# Improving a nanobody against a histidine phosphatase family protein, one swap at a time

The target is an archaeal histidine phosphatase family protein, and the binder is a nanobody of 121 residues, numbered sequentially along its chain.

Target sequence: MKIYLVRHGQSEANKNNTTQGQIDSPLTEKGIEQAKAIANRLKLENIDLAYSSDLQRASKTAEEILKFHPKIRLNKIKELREMSKGKYEGMKHKHFYDELEKQNLLYCHFRPEGGENYSDRLPEIAKFYNTLPDKNILIVAHGGSIICSILHLLNVPIEEYRKYLSNNTSLTVINNKQIKILNCTEHLSKTL

Starting binder sequence: QVQLVESGGGLVQAGGSLRLSCAASGFTFSDRIMHWYRQAPGKEREWVAAIYRRDGNTHYADSVKGRFTISRDNAKNTVYLQMNSLKPEDTAVYYCNVEEMPEDPDAGEYWGQGTQVTVSA

Predicted starting complex, target first:
């Protein structure tokens, strides 16, 4: 099984340093250009199945990619959504960090009020991946859910999450449970 | 531009001590969570310790807890790792790193060249 993991293009909340979680923030103009760049990079790849988060920043990025793969239907699913940030959704990142530090927890263990941590999400992610066939699969998702995907696929402890941080429209390729490419942005110009 | 420069590594006998330093520039150091990582030959980079923005907020990997102490000097934009009771298993290149949230717009990795620590039996 070969998996193409792509983080969505820049969203309005990314641009404004605002905690998004599951708020449906749209792509910026830069985010659309990033999506076109990753689409061009993947145009000659063999993709059999495609999934994205149902949040528009992810699904729109996936739709750009699939312009070059017209026979492939996009499956939009909730399991690939970003981590819920609960009460901090819509706030500046500083408020999230203030609470994280007050509780004196590593980021990966912190459950914001009304939200979730990695331990909460990993079972859902595992259920999704365990249903996938042995094919070439495109997955377009978010920073946190891509981390959970890699932690599950590689059976890596949650505390190692920082190894798998990703940039907007970066490409990670996993083949036979091995990372072949990690967080690659070679398709982006210097301004993107 | 973020720059991280590690120093203070060297050769030491088992049971010895070393103090690593990481000079940081290109960002507001006092606002950021800082980490130490290490990479032994032929192994993946592993997390060692974290120090948060507020006093006394530190975290350690189980393998180093009680032996290593992370600290910071915000006036010098420097993070430190005091390593005591060193073991041959601590032999690695040590890197400092600045915290990035998974949803940050540019979650790129900023790594220096690292500093070599070699612990002889």
């Amino acid at each position: 099984m070969k998996i193409y993991l792509v983080r969505h293009g820049q969203s309005e909340a990314n641009k404004n340093n605002t905690t998004q979680g599951q708020i449906d923030s749209p792509l910026t103009e830069k985010g659309i250009e990033q999506a076109k760049a990753i689409a061009n990079r993947l145009k000659l790849e063999n993709i059999d199945l495609a999934y994205s988060s149902d949040l528009q920043r992810a699904s729109k990025t996936a739709e750009e990619i699939l312009k070059f793969h017209p026979k492939i239907r996009l499956n939009k699913i909730k399991e690939l959504r970003e981590m819920s940030k609960g009460k901090y959704e819509g706030m500046k990142h500083k408020h999230f960090y203030d609470e994280l530090e007050k509780q004196n927890l590593l980021y990966c263990h912190f459950r914001p009020e009304g939200g979730e941590n990695y331990s909460d999400r990993l079972p859902e992610i595992a259920k999704f991946y365990n249903t996938l066939p042995d094919k070439n699969i495109l997955i377009v998702a978010h920073g946190g859910s891509i981390i959970c995907s890699i932690l599950h696929l590689l059976n890596v402890p949650i505390e190692e999450y920082r190894k798998y941080l990703s940039n907007n429209t970066s490409l990670t390729v996993i083949n036979n449970k091995q990372i072949k490419i990690l967080n690659c942005t070679e398709h982006l110009s210097k301004t993107l | 531009q973020v720059q991280l420069v590690e120093s203070g590594g060297g050769l030491v006998q088992a049971g010895g001590s070393l103090r690593l330093s990481c000079a940081a520039s290109g960002f507001t150091f006092s606002d950021r969570i800082m980490h130490w990582y290490r990479q032994a030959p032929g192994k993946e980079r592993e997390w060692v310790a974290a120090i948060y923005r507020r006093d006394g907020n530190t975290h350690y990997a189980d393998s180093v807890k009680g032996r290593f102490t992370i600290s910071r000097d915000n006036a010098k934009n420097t993070v430190y790792l005091q390593m005591n009771s060193l073991k041959p298993e601590d032999t690695a290149v040590y890197y400092c790193n600045v915290e990035e949230m998974p949803e940050d717009p540019d979650a790129g990795e900023y790594w220096g060249q690292g500093t070599q620590v070699t612990v002889s039996a």

The nanobody covers a mixed surface of the target. One part is a helix with greasy, aromatic and acidic residues (F96, Y97, D98, L100, E101), which runs into a loop at N104, L105 and L106. Another is a basic patch, R162 and K163, followed by a loop from L165 to N168. Beyond these lies a polar region with R7, N14, T19, Q20 and K85. CDR2 sits over the helix and its loop, CDR1 lies near Y97 and R162, and the long CDR3 reaches across the rest. All structures and outcomes here are computed by a prediction model, and no experiment has confirmed them. The start serves as the first running best, and each mutant is compared with the running best of its moment.

Mutant 1. N57R: binding was predicted to deteriorate sharply versus the running best, which stayed as it was. N57, in CDR2, had packed against the target's N104. The model found no reliable placement for R57, so its new contacts cannot be read. One inference is that a long, charged side chain suited this small polar contact poorly.

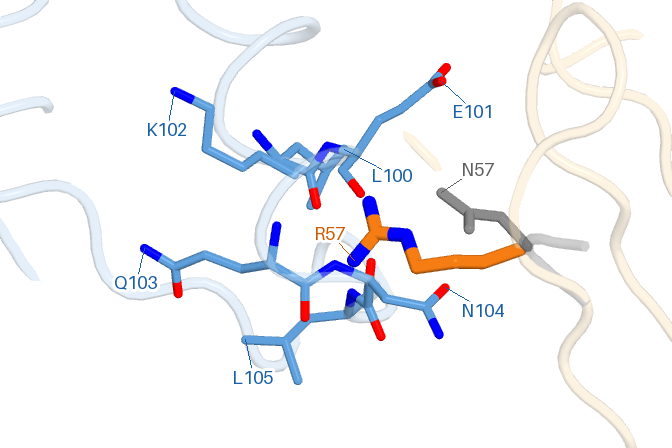
The N57R swap, with the old side chain gray, the new one orange and target residues blue, including L100, E101 and N104; the variant is laid onto the earlier pose. Here and below, any dashes link polar atoms that lie close in one sampled model; the text goes by what most predictions agree on, which may be fewer bonds.

Mutant 2. With H59Y in CDR2 and D106L in CDR3, the binder was predicted to bind the target less avidly, and the running best was kept. H59 had hydrogen-bonded to N104 and packed on N104 and L106, while D106 only grazed N167. With no dependable pose for the pair, blame cannot be divided, though losing the histidine's polar contact with N104 may have mattered.

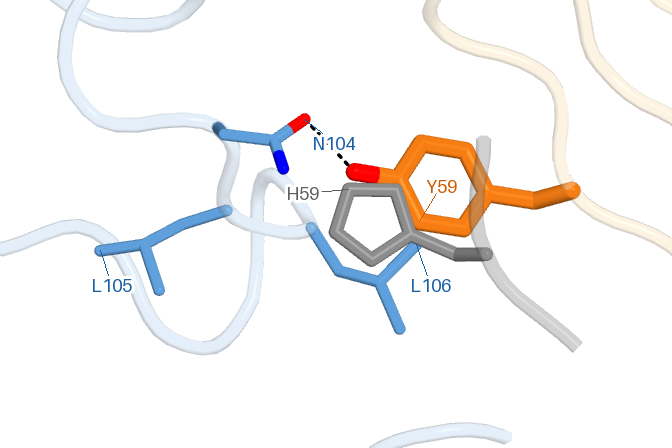
The H59Y swap beside target residues N104, L105 and L106.

Mutant 3. The variant with I33N and H35K, both in CDR1, probably bound far less strongly, according to the model, and was dropped. I33 had packed on the target's Y97, and H35 on its R162. The new side chains had no trustworthy pose. A plausible reason is that K35 brought positive charge towards R162, which is also positive, but the two swaps were not tested apart.

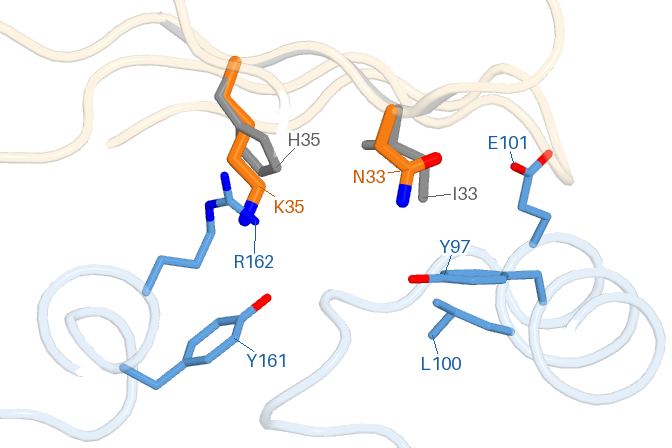
The H35K and I33N swaps near target residues Y97 and R162, with the variant laid onto the earlier pose.

Mutant 4. Introducing Y52H and R53E into CDR2 greatly decreased the binder's predicted affinity for the target, so neither was carried forward. Y52 had packed on L100, E101 and L105, and its side chain had hydrogen-bonded to the backbone of L105 and L106. R53 had formed salt bridges with D98 and E101. The new pose was too uncertain to interpret, but E53 would place negative charge near those two acids, a likely source of repulsion.

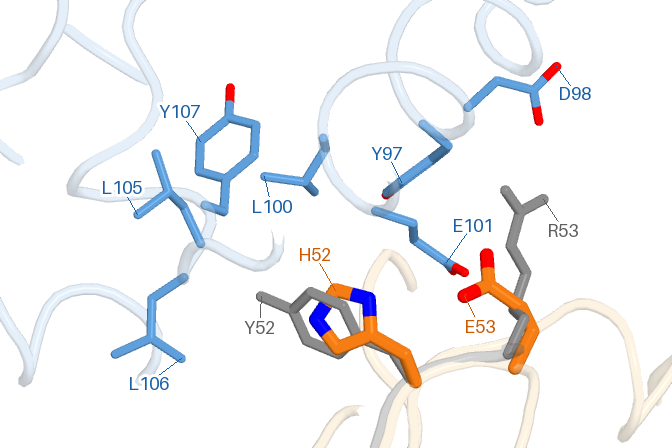
The Y52H and R53E swaps near target residues D98, L100, E101 and L105, with the variant laid onto the earlier pose.

Mutant 5. Here Y52M in CDR2 and P105A in CDR3, made together, raised predicted binding by a large margin, and the pair became the new running best. M52 gave up the tyrosine's hydrogen bonds but still packed on L100 and E101, and now on L106. P105 had packed on N14; A105 made only light contact around R7 and N167. E99 also gained a hydrogen bond to Y97. Flexible, greasy methionine plausibly suits the leucines here, but the pair was never separated, so neither swap can claim the gain.

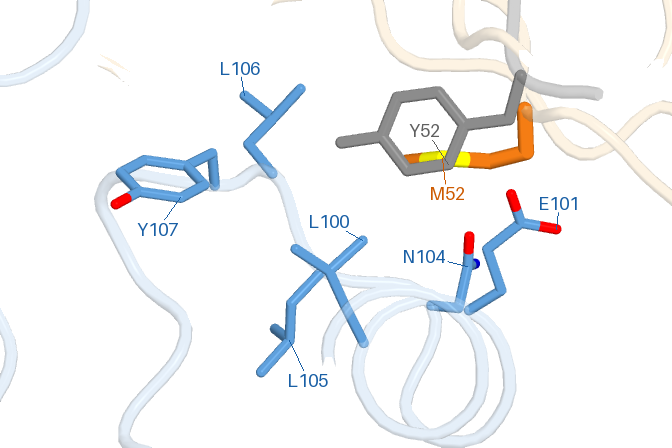
The Y52M swap beside target residues L100, E101, L105 and L106.

Mutant 6. A107P: binding was predicted to hold about steady versus the running best, which was retained. A107, late in CDR3, packed on L165; P107 did the same and added S166. D106 gained packing on N167, while E99 lost its salt bridge with R162. These gains and losses may roughly have cancelled.

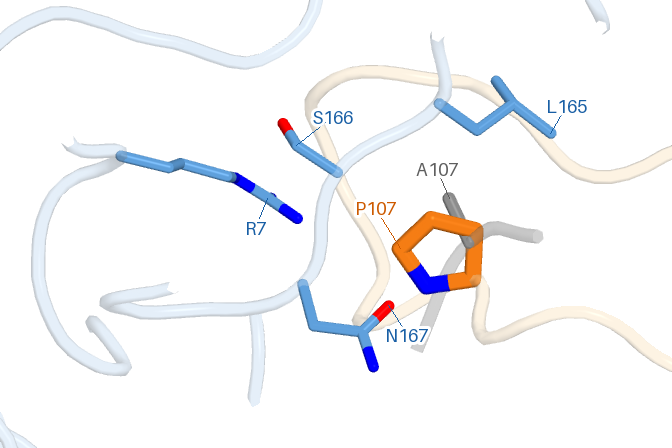
The A107P swap beside target residues L165, S166 and N167.

Mutant 7. With E100T in CDR3, the binder was predicted to bind the target more avidly, and the swap was carried forward. E100 had only brushed Y97 and R162, and T100 touched them just as lightly, along with L165. The clearer changes were elsewhere: E103 now packed on T19 and Q20, and the backbone of A105 bonded to that of N168. The contacts at position 100 do not themselves explain the improvement.

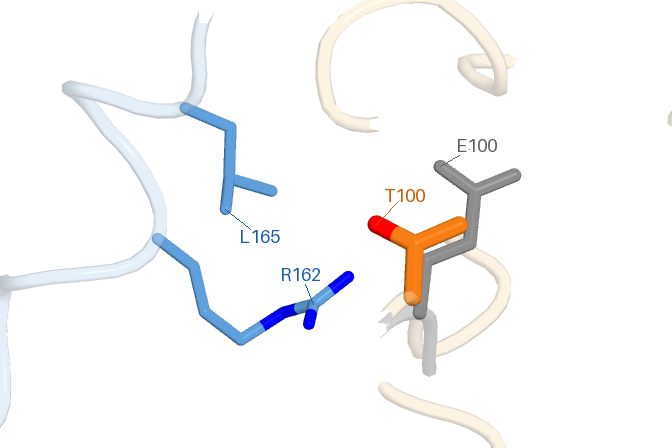
The E100T swap beside target residues R162 and L165.

Mutant 8. The variant with I33K in CDR1 and N97D in CDR3 probably bound far less strongly, by the model's estimate, and was set aside. I33 had packed on Y97, and N97 had hydrogen-bonded to R162; neither replacement kept a steady contact with the target. Framework contacts were lost too, including the salt bridge between E44 and K163. Replacing a greasy side chain with a charged one at position 33 may have contributed, though the swaps came as a pair.

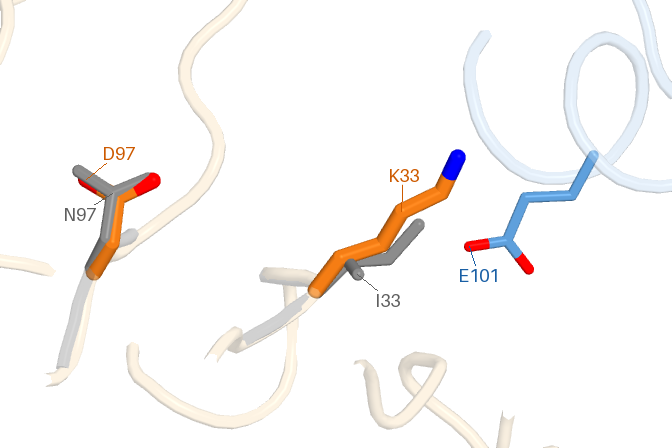
The I33K and N97D swaps, with the old binder laid onto the new pose and target residue E101 drawn.

Mutant 9. Introducing D104G into CDR3 decreased the binder's predicted affinity for the target, and the running best stood. D104 had a backbone hydrogen bond to R7 and another hydrogen bond to H93. G104 kept the first and lost the second, as expected of a residue with no side chain to offer. Nearby, E103 lost its salt bridge with K85, although it still packed on that lysine.

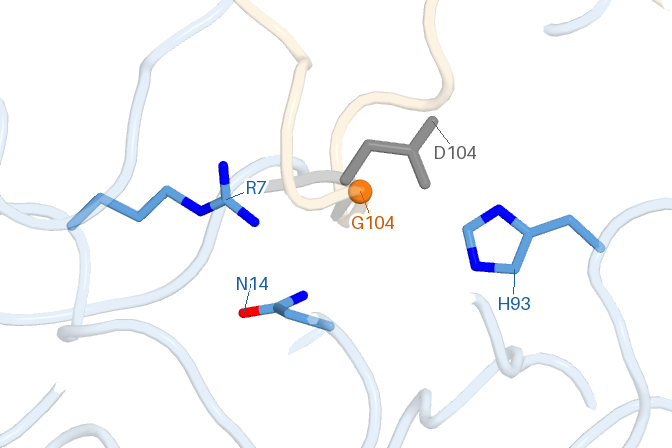
The D104G swap near target residues R7, N14 and H93.

Mutant 10. Here M101F in CDR3 lowered predicted binding, and methionine was kept. M101 packed on H93, F96, Y97 and Y107. F101 touched all four and added T19 and K85, yet E103 lost its packing on T19 and Q20 and its salt bridge with K85. The bulkier ring may have crowded E103 out, so more contacts at one position did not mean a better interface.

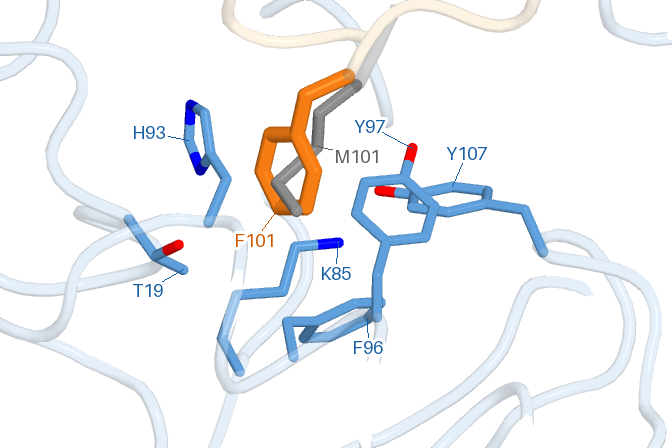
The M101F swap among target residues T19, K85, H93, F96, Y97 and Y107.

Mutant 11. A107T: binding was predicted to deteriorate versus the running best, so alanine remained. A107 had packed on L165, but T107 held no steady contact with the target. Backbone hydrogen bonds from A105 to N168 and from G108 to N167 also disappeared. Threonine's polar group may suit greasy L165 less well than alanine or the proline tried earlier.

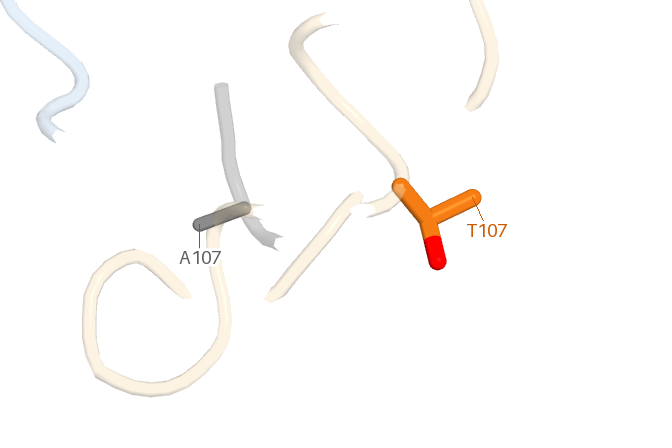
The A107T swap, with the old binder laid onto the new pose and no target residue close enough to be drawn.

Mutant 12. With E99V in CDR3, the binder was predicted to bind the target much less avidly, and the swap was rejected. E99 had hydrogen-bonded to Y97 and packed on Y97 and R162. V99 packed on L165 instead, and the hydrogen bond from N97 to R162 was lost as well. Valine can offer neither negative charge nor a side-chain hydrogen bond, a likely handicap beside R162.

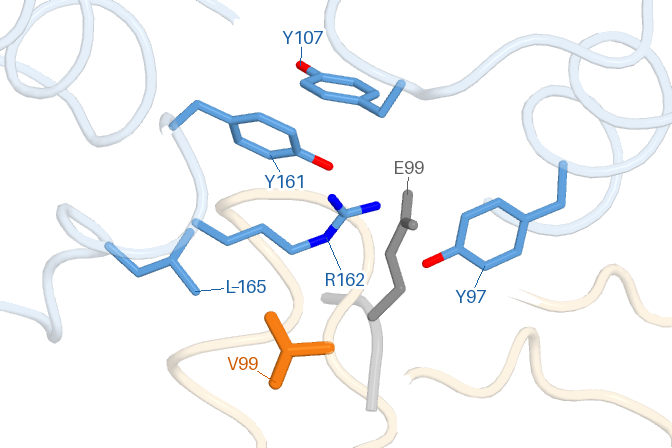
The E99V swap near target residues Y97, R162 and L165.

Mutant 13. The G108S variant, altered near the end of CDR3, probably bound less strongly, in the model's view, and was not adopted. S108 kept glycine's backbone hydrogen bond to N167 and added one from its side chain. However, E103 lost its packing on T19 and Q20, and A105 its backbone bond with N168. The extra bond apparently did not make up for these losses.

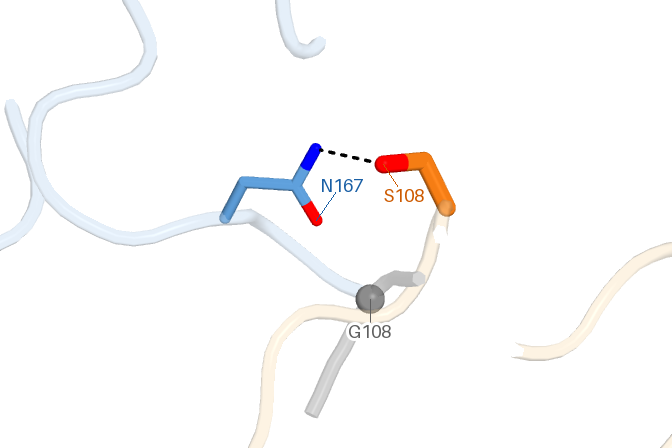
The G108S swap beside target residue N167, with the old binder laid onto the new pose.

Mutant 14. Introducing N97Q and E109S, both in CDR3, left the binder's predicted affinity for the target about unchanged, and the running best was kept. Q97 preserved the hydrogen bond to R162 and also packed on it. S109 kept the hydrogen bond to N167 but lost the glutamate's packing there. Conserved polar contacts may account for the steady result, although opposing effects could be hidden in the pair.

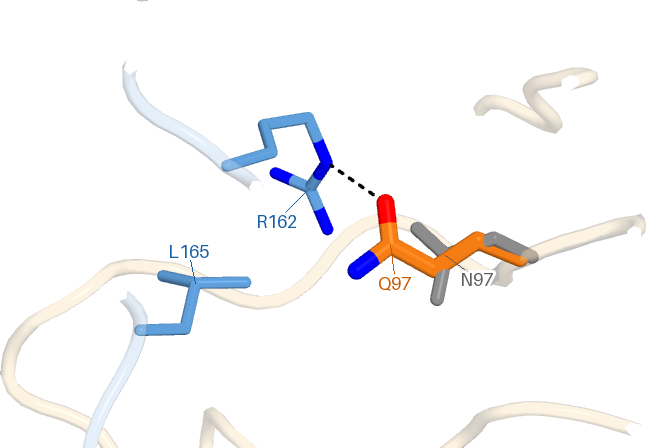
The N97Q swap beside target residues R162 and L165.

Mutant 15. Here E109P in CDR3 raised predicted binding, and it joined the running best. E109 had hydrogen-bonded to N167 and packed on it; P109 packed on L165 instead. The backbones of R45, T100 and A107 gained hydrogen bonds to K163, R162 and N167, while the salt bridge between E44 and K163 was lost. A nonpolar ring probably suits L165 better than a charged side chain would.

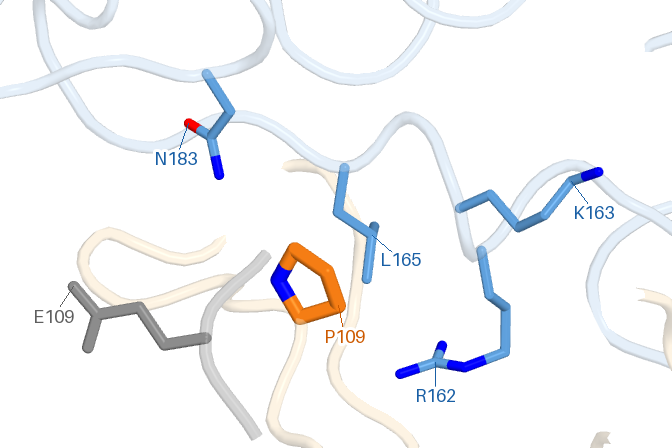
The E109P swap near target residues R162, K163, L165 and N183, with the old binder laid onto the new pose.

The overall best was this last mutant, which carries Y52M, P105A, E100T and E109P and is predicted to bind far better than the start.

Final binder sequence: QVQLVESGGGLVQAGGSLRLSCAASGFTFSDRIMHWYRQAPGKEREWVAAIMRRDGNTHYADSVKGRFTISRDNAKNTVYLQMNSLKPEDTAVYYCNVETMPEDADAGPYWGQGTQVTVSA

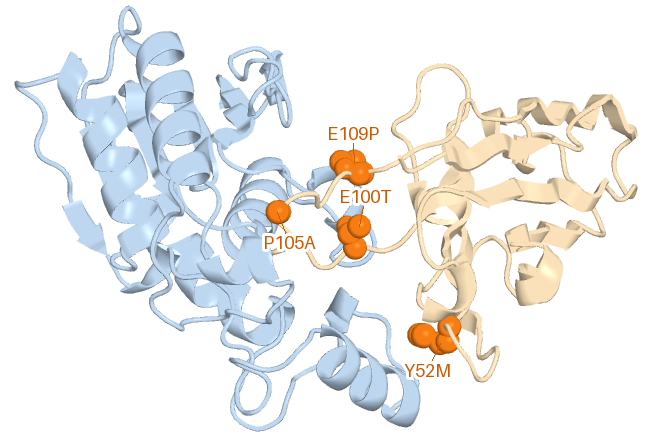
The whole final complex, with the target pale blue, the binder pale orange and the side chains that differ from the start shown as orange spheres.

What does this target want from a binder? Over the helix, the predictions favor a greasy residue at 33, facing Y97, and a positive one at 53, facing D98 and E101. Methionine at 52 packs well on L100 and L105, though its benefit was seen only alongside P105A. Asparagine at 57 and histidine at 59 suit N104; arginine at 57 is best avoided, and the case against tyrosine at 59 is less certain because D106L came with it.

Around R162, they favor glutamate at 99 and a polar, uncharged side chain at 97, where glutamine seemed tolerable. Lysine at 35 looks risky, though it was tested only with I33N. Threonine at 100 did better than glutamate, for reasons the contacts leave open.

Deeper in CDR3, methionine at 101 fits the aromatic cluster better than phenylalanine, and aspartate at 104 is worth keeping for H93. E103, never varied, links T19, Q20 and K85, and several weaker mutants disturbed it. Near L165, small or nonpolar residues are favored: alanine or proline at 107 rather than threonine, and proline at 109. Glycine is preferred to serine at 108. Above all, the predictions advise against placing like charges together, and against judging a swap by its own new contacts while ignoring what its neighbors lose.